Side-chain choices in a minibinder against a polyketide cyclase family protein

Our target is a protein from Actinomycetota, a member of the polyketide cyclase / dehydrase and lipid transport family. The site centres on a helix rich in aromatic and aliphatic side chains, with neighbouring loops and strands and several positive charges around the rim.

Here is the target: MGSKSFLVVANSSASPERVWELLADATSWPRWSRVPAARYKREGEPAPHGVGAIRDFGAGPVHSFEEVILFDPPRHFAYQLLSGLPIDGYCADVQLIPVGSGTRIEWAGTFDARPGFLGSFWKFVLARILIRGLANSLSKAAESSES

And here is our starting design, an 85-residue minibinder with three helices: SEEEELEELADEVLEILKDYDDDDDVDDDNEEENKATLRRGLPLFHRYYRIRRRRARRAGRTDSYGGMPVDQLLALLEYLMAYIN

A model of the two together, with the target as the first chain:
């Protein structure tokens, strides 16, 4: 099995529009997540957040660069990893589904494991640690900001 | 030997992760349990690549994992260890 995939779900009492405001703006991520710093290496369309934006997440010697490939506010956001993790073809797909007045956040990812013993390790890290943390923090930050 | 130690470390990481299904599309039971699992595995993975770096340096080479230079990978692993602390 070369391809790995995951789905992380979080439920927020905040509206999709509120969740979207935080999700779509990479420069907000250090304020609500454990991402230490964020900037746009390249702005996208619509500026700055949209398709073609390249987001630089990280500090010091550790950086990931991710490109926005789908930008359909306030429901559907997708991006691909350009560099920063030792995996190939990583694409993430975030859907914000209205549930009552709140939002179901569905954060999915796919990637190809590289040769060696550790594809399951990187899936565990991505799904159960990094993306789980992001989804939970986004849910809570949106709730806190919705008044 | 280095080869035996590398095999033992790889086996130990795989044993730590054996209960996590690659096909699981829906998550998550407990962030703290998952962090605890990773706290066990990250030092082993870090040691695995430190041994590989030492072996490559003795041979006058640099090593990489999936195109990532091993020094960069070690920095990433150190970041992850701090992240889950």
């Amino acid at each position: 099995m070369g391809s790995k995939s995951f789905l992380v779900v979080a439920n927020s009492s905040a509206s999709p529009e509120r969740v979207w405001e935080l999700l779509a703006d990479a420069t907000s991520w250090p304020r609500w997540s454990r991402v230490p710093a964020a900037r746009y290496k390249r702005e996208g369309e619509p500026a700055p957040h949209g398709v073609g934006a390249i987001r630089d997440f990280g500090a010091g010697p550790v950086h990931s660069f991710e490109e926005v490939i789908l930008f359909d506010p306030p429901r559907h956001f997708a991006y691909q990893l350009l560099s920063g993790l030792p995996i190939d073809g990583y694409c993430a797909d975030v859907q914000l589904i209205p549930v009552g007045s709140g939002t179901r956040i569905e954060w999915a990812g796919t990637f190809d494991a590289r040769p060696g013993f550790l594809g399951s390790f990187w899936k565990f890290v991505l799904a159960r640690i990094l993306i789980r943390g992001l989804a939970n923090s986004l849910s809570k930050a949106a709730e806190s900001s919705e008044s | 030997s280095e080869e035996e130690e590398l095999e033992e470390l790889a086996d130990e990481v795989l044993e730590i992760l054996k209960d996590y299904d690659d096909d699981d599309d829906v998550d998550d039971d407990n962030e703290e349990e998952n962090k605890a699992t990773l706290r066990r595995g990250l030092p082993l993975f870090h040691r695995y690549y430190r041994i590989r770096r030492r072996r490559a340096r003795r041979a006058g080479r640099t090593d990489s994992y999936g195109g990532m230079p091993v020094d960069q990978l070690l920095a990433l692993l150190e970041y992850l260890m701090a992240y889950i602390n």

At the start, the binder's helices lie against target residues including Phe117, Leu118, Phe121, Trp122 and Phe124. Every structure and outcome we discuss is computed, and no affinity has been measured. We compare each variant with the best design so far, which we call the working design.

1. We begin with Y48F, in the binder's second helix, where Tyr48 rests against target Phe117. The substitution is predicted to make binding no different. Phe48 has no lasting contact with the target, which suggests that the tyrosine's contact contributes little. We keep the starting design.

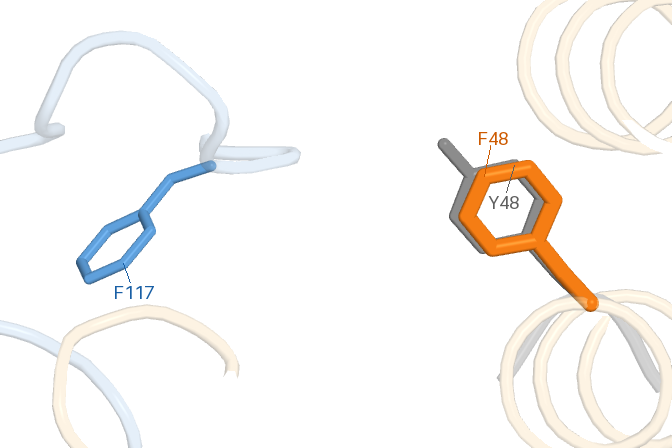
Y48F beside target Phe117, with the old side chain in gray, the new one in orange and the target in blue. The close-ups each come from a single predicted structure, whose polar contacts are dashed; the text counts only contacts that most of the models share.

2. Next is R53Q, further along that helix, where Arg53 makes no regular target contact. For this variant, the computed affinity holds steady. Gln53 also stays off the target. A salt bridge between binder Asp28 and target Arg132 disappears at no apparent cost, and the working design stands.

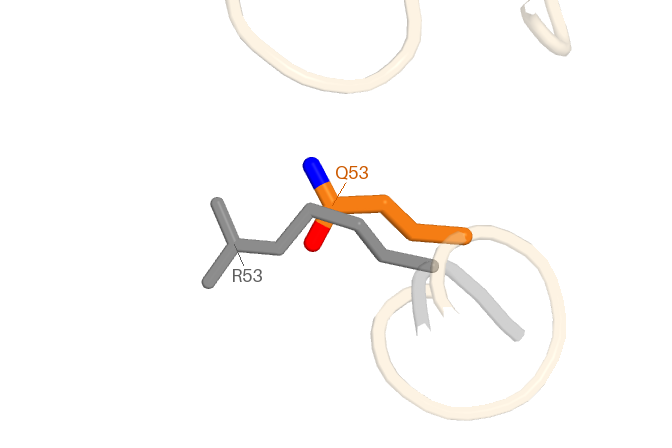
R53Q, with no target residue near enough to be drawn.

3. Y49F removes the hydroxyl from Tyr49, a second-helix residue that only grazes target Leu118. In the prediction, Y49F strengthens binding to the target, so we carry it forward. Phe49 just brushes target Phe117. Elsewhere, binder Leu17 gains target Ser120, while binder Tyr65 loses target Pro86 and Trp122. A less polar ring may suit these oily surroundings, though the contacts offer no clear explanation.

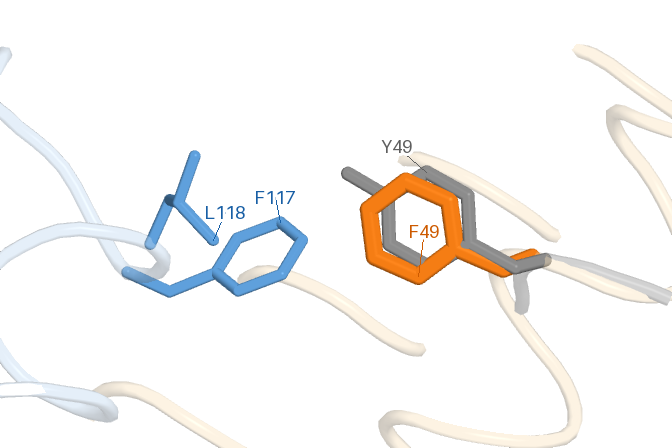
Y49F with target Phe117 and Leu118.

4. Y65L takes us to the loop before the binder's third helix, where Tyr65 now leans on target Leu118. Under this variant, the modelled interaction is favoured, and Leu65 joins the working design. It keeps Leu118 and adds target Pro115. Binder Asp24, Leu73 and Leu80 pick up target Ser5, Pro86 and Phe121, respectively, while some other contacts lapse. Perhaps the smaller side chain lets the binder settle more comfortably.

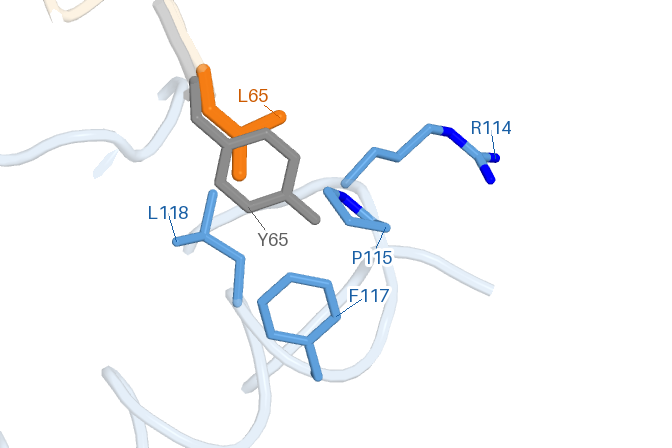
Y65L with target Arg114, Pro115, Phe117 and Leu118.

5. Now consider Y83N, in the third helix. Binder Tyr83 lies against target Arg34, Ile129 and Leu130, and makes a backbone hydrogen bond to Arg34. Adding Y83N is expected to make binding weaker, so tyrosine stays. Asn83 keeps the hydrogen bond but loses the packing, and binder Leu38 and Leu80 both let go of target Val125. The ring's broad surface seems to be what matters.

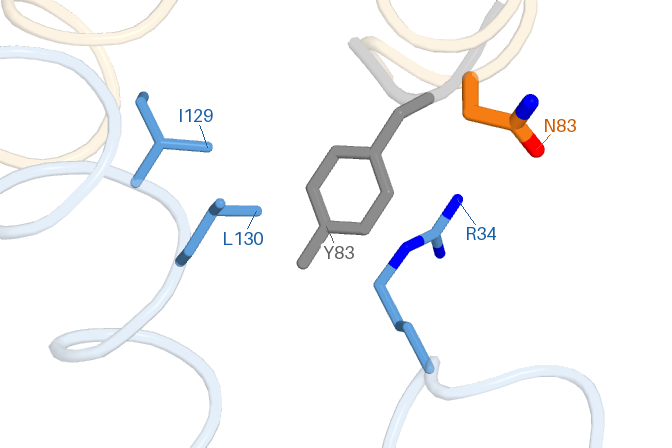
Y83N with target Arg34, Ile129 and Leu130.

6. F45L changes a second-helix residue that sits against target Phe117, Leu118 and Phe121. It makes predicted binding no different. Leu45 reaches the same partners, so an aromatic ring appears unnecessary if another hydrophobic group covers the patch. The working design retains Phe45.

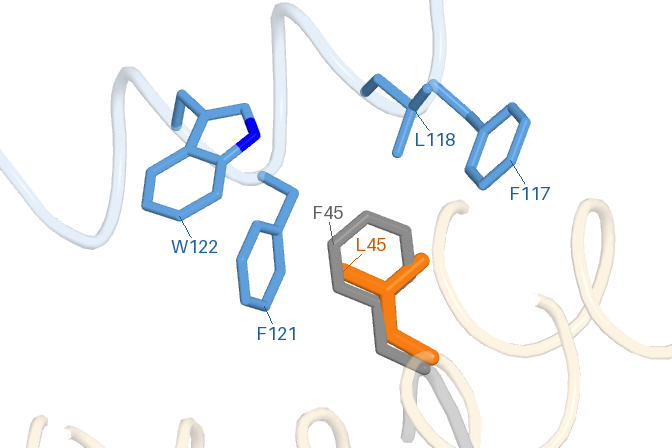
F45L with target Phe117, Leu118, Phe121 and Trp122.

7. G66W replaces a binder loop glycine that skims target Pro86, Ile87, Arg114 and Leu118. For this variant, the predicted affinity declines, and we keep glycine. Notice that Trp66 does make contact, with target Pro86, Arg114 and Leu118. However, binder Leu65 loses target Pro115, and binder Leu80 loses target Phe121. The loop may need glycine's small size or backbone freedom more than extra contact.

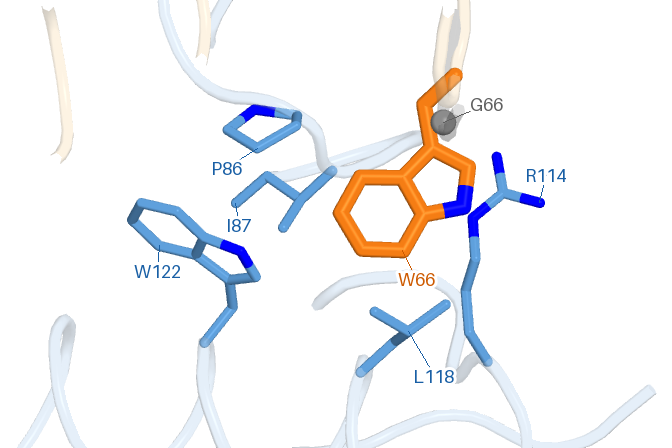
G66W with target Pro86, Ile87, Arg114, Leu118 and Trp122.

8. With K35L we return to the second helix, where binder Lys35 holds its positive charge near that of target Arg34. K35L leaves modelled binding unchanged. The like-charge pairing is gone, and Leu35 only glances off target Ile129. Any repulsion was probably mild, as it can be between flexible side chains in water. We stay with lysine.

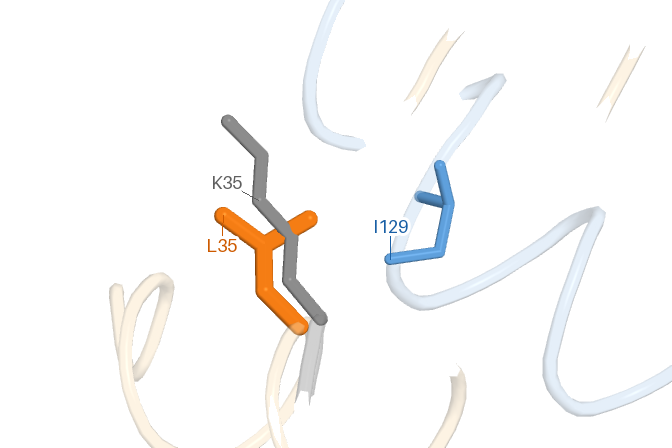
K35L with target Ile129.

9. L42W is in the same helix, where binder Leu42 meets target Phe121. Under this variant, the interaction is predicted to be disfavoured. Trp42 finds no stable contact, and binder Leu38 loses target Val125. The bulky indole probably cannot fit where leucine does, and Leu42 stays.

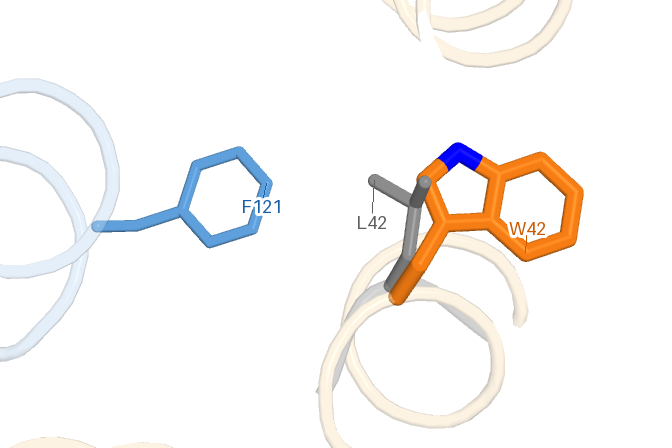
L42W with target Phe121.

10. This variant combines L38F and Y83A. Binder Leu38, in the second helix, nestles among target Phe121, Phe124, Val125 and Ile129, while binder Tyr83 covers target Arg34, Ile129 and Leu130. Adding the pair is expected to make binding far weaker, and we take neither. The binder can no longer be placed reliably, so we cannot read new contacts. Crowding at position 38 and lost packing at 83 are both plausible, but we cannot separate them.

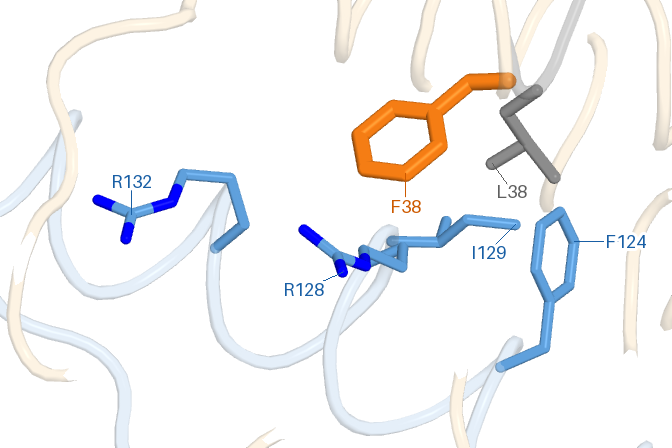
L38F with target Phe124, Arg128, Ile129 and Arg132, the old binder laid onto the new pose.

11. N34M and T37M come together in the second helix. Both original residues touch target Phe124, and Asn34 also touches target Arg128. The pair makes computed binding weaker and is set aside. Met34 keeps the same partners, while Met37 hardly reaches Phe124. Short polar side chains may fit this edge better, although either substitution could be responsible.

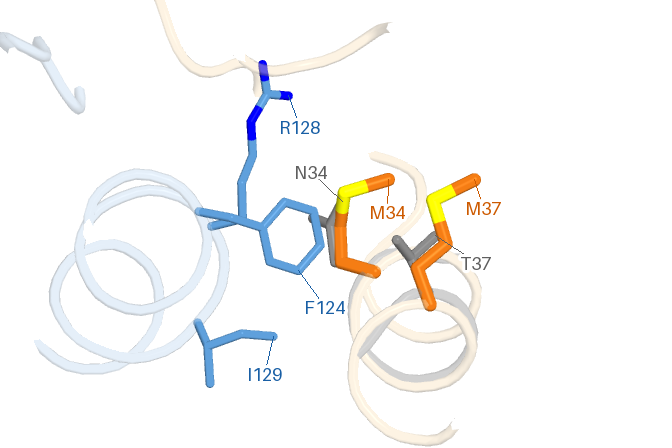
N34M and T37M with target Phe124, Arg128 and Ile129.

12. Next we pair L17P with D27G. Binder Leu17, in the first helix, contacts target Phe121 and Phe124, and Asp27, in the following loop, makes a backbone hydrogen bond to target Arg132. For this variant, the predicted affinity declines sharply, so neither is kept. Pro17 touches target Ser120 and Phe121 but loses Phe124, and Gly27 merely grazes Arg132. Binder Asp24 also parts from target Ser5. Proline may distort the helix, glycine may loosen the loop, or both.

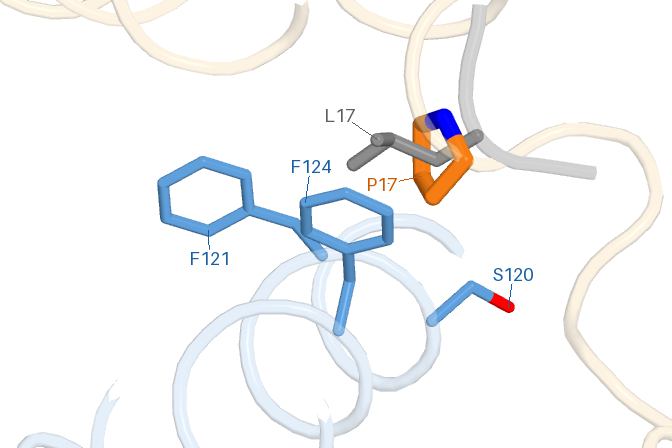
L17P with target Ser120, Phe121 and Phe124.

13. D21E lengthens an acidic side chain in the first helix. Binder Asp21 fits against target Lys4 and Ser120, with a salt bridge to the former, a hydrogen bond to the latter and a backbone hydrogen bond to target Lys123. D21E leaves predicted binding unchanged. Glu21 loses the close packing but preserves the polar links, which may be why it serves equally well. We keep aspartate.

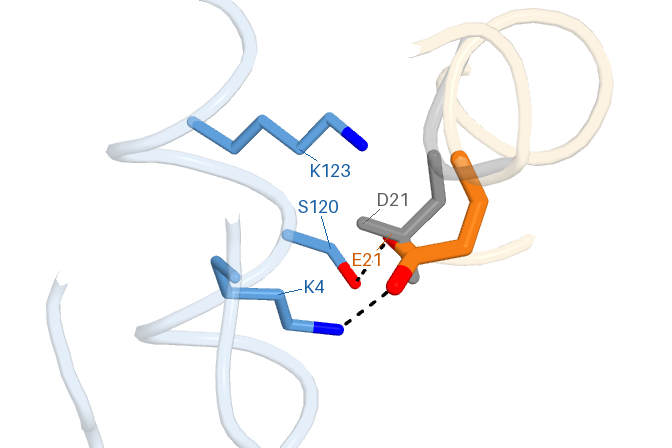
D21E with target Lys4, Ser120 and Lys123.

14. Here D21E comes with D25K. Binder Asp21 has the partners we just met, and loop residue Asp25 lightly touches target Leu7 and Arg128. Under this variant, the modelled interaction is unaffected. Glu21 again keeps its polar links, while Lys25 sits near the like charge of target Arg104. Position 25 seems tolerant, though contacts gained elsewhere could be offsetting a cost. The working design stays as it is.

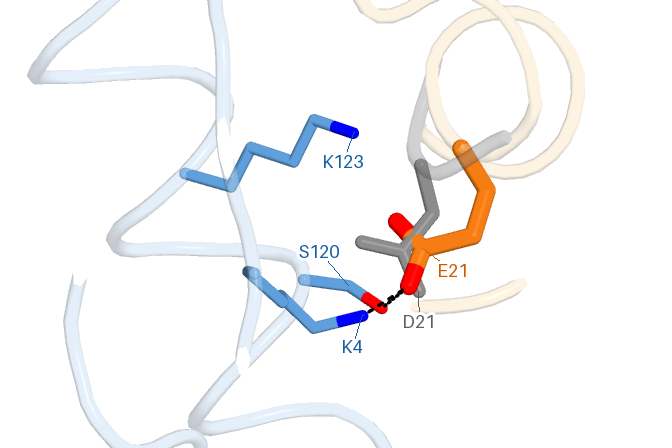
D21E in the paired variant, with target Lys4, Ser120 and Lys123.

15. L38V changes only binder Leu38, the residue lodged among target Phe121, Phe124, Val125 and Ile129. Adding it is expected to make binding far weaker, so leucine remains. No trustworthy bound arrangement emerges. Valine is still hydrophobic, but it is shorter, branches nearer the backbone and is less suited to helices, so leucine's reach and shape probably matter here.

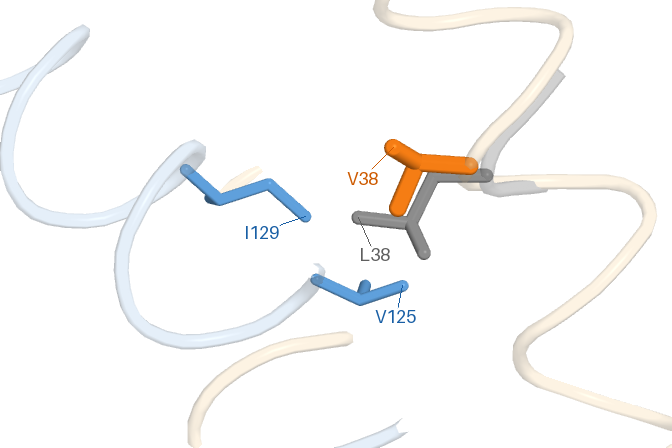
L38V with target Val125 and Ile129, the old binder laid onto the new pose.

16. Now take A10E with M68R. Binder Ala10, in the first helix, touches target Phe117, and binder Met68, in a loop, lies across target Gly84, Leu85 and Pro86. Together they make predicted binding much weaker, and we keep neither. Glu10 still meets Phe117. Arg68 retains Pro86 and forms a hydrogen bond to the backbone of target Ile87, but loses Gly84 and Leu85. Putting charges against nonpolar surface is a likely cost, though we cannot apportion it.

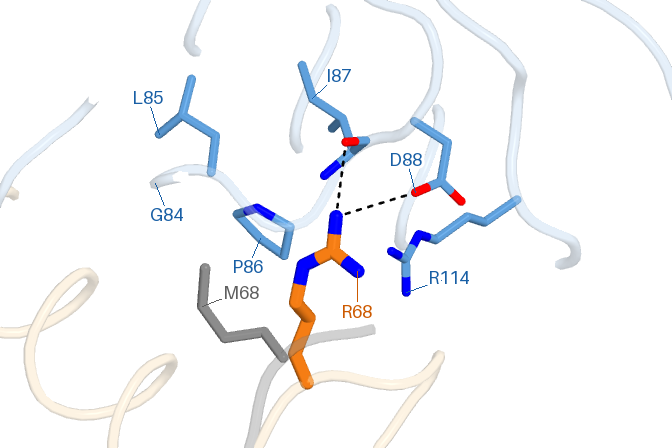
M68R with target Gly84, Leu85, Pro86, Ile87, Asp88 and Arg114.

17. F45M is paired with L73Q. Binder Phe45 contacts target Phe117, Leu118 and Phe121, and Leu73, in the binder's third helix, contacts target Pro86. For this variant, the computed affinity improves, and both substitutions enter the working design. Met45 keeps Phe117 and Phe121, and Gln73 keeps Pro86. Binder Phe49 now covers target Leu118, while binder Leu65 and Leu17 add target Phe117 and Ser120, respectively. Flexible methionine may let its neighbours settle, or glutamine may suit the rim, but neither is tested alone.

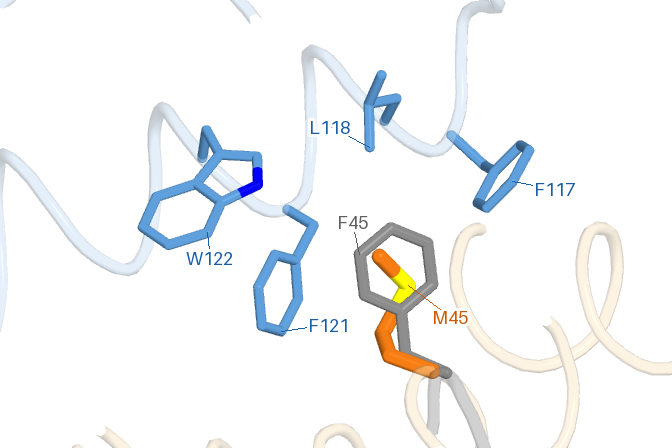
F45M with target Phe117, Leu118, Phe121 and Trp122.

The best design overall carries F45M, Y49F, Y65L and L73Q, and is predicted to bind far better than the start, with a confidently modelled interface.

Here is its sequence: SEEEELEELADEVLEILKDYDDDDDVDDDNEEENKATLRRGLPLMHRYFRIRRRRARRAGRTDSLGGMPVDQQLALLEYLMAYIN

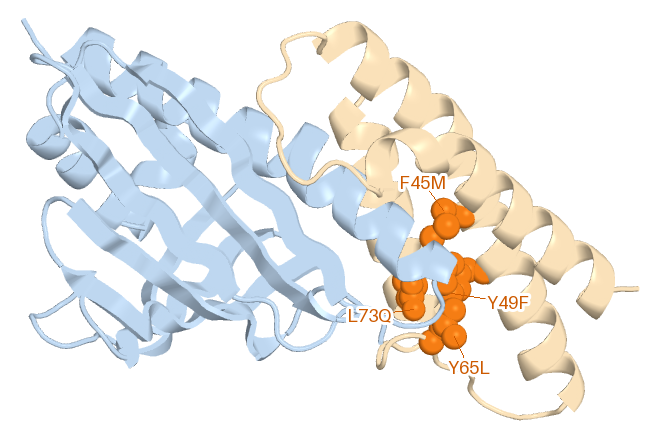
The whole final complex, with the target in pale blue, the binder in pale orange and the side chains of F45M, Y49F, Y65L and L73Q as orange spheres.

So what does this target want? The predictions favour closely fitted hydrophobic side chains along its helix. On the binder, the clearest cases are leucine at 38 and 42, against target Phe121, and tyrosine at 83, against target Arg34, Ile129 and Leu130. Near target Phe117 and Leu118, they favour binder Phe49 and Leu65, with glycine at 66. Position 45 accepts phenylalanine or leucine, and does best as methionine in company with Gln73.

At the rim, the model pairs binder Asp21, Asp23, Asp24 and Asp28 with the target's lysines and Arg128, and joins the backbone of that binder loop to target Leu7. Of those acids, only Asp21 is varied, and glutamate does about as well.

The predictions argue against shortening binder Leu38, trading the ring of Tyr83 for a small side chain, or putting tryptophan at 42 or 66. On the evidence of pairs only, they also discourage charges at 10 and 68, methionines at 34 and 37, and proline at 17 with glycine at 27. In these models, the fit of a hydrophobic side chain counts for more than its bulk.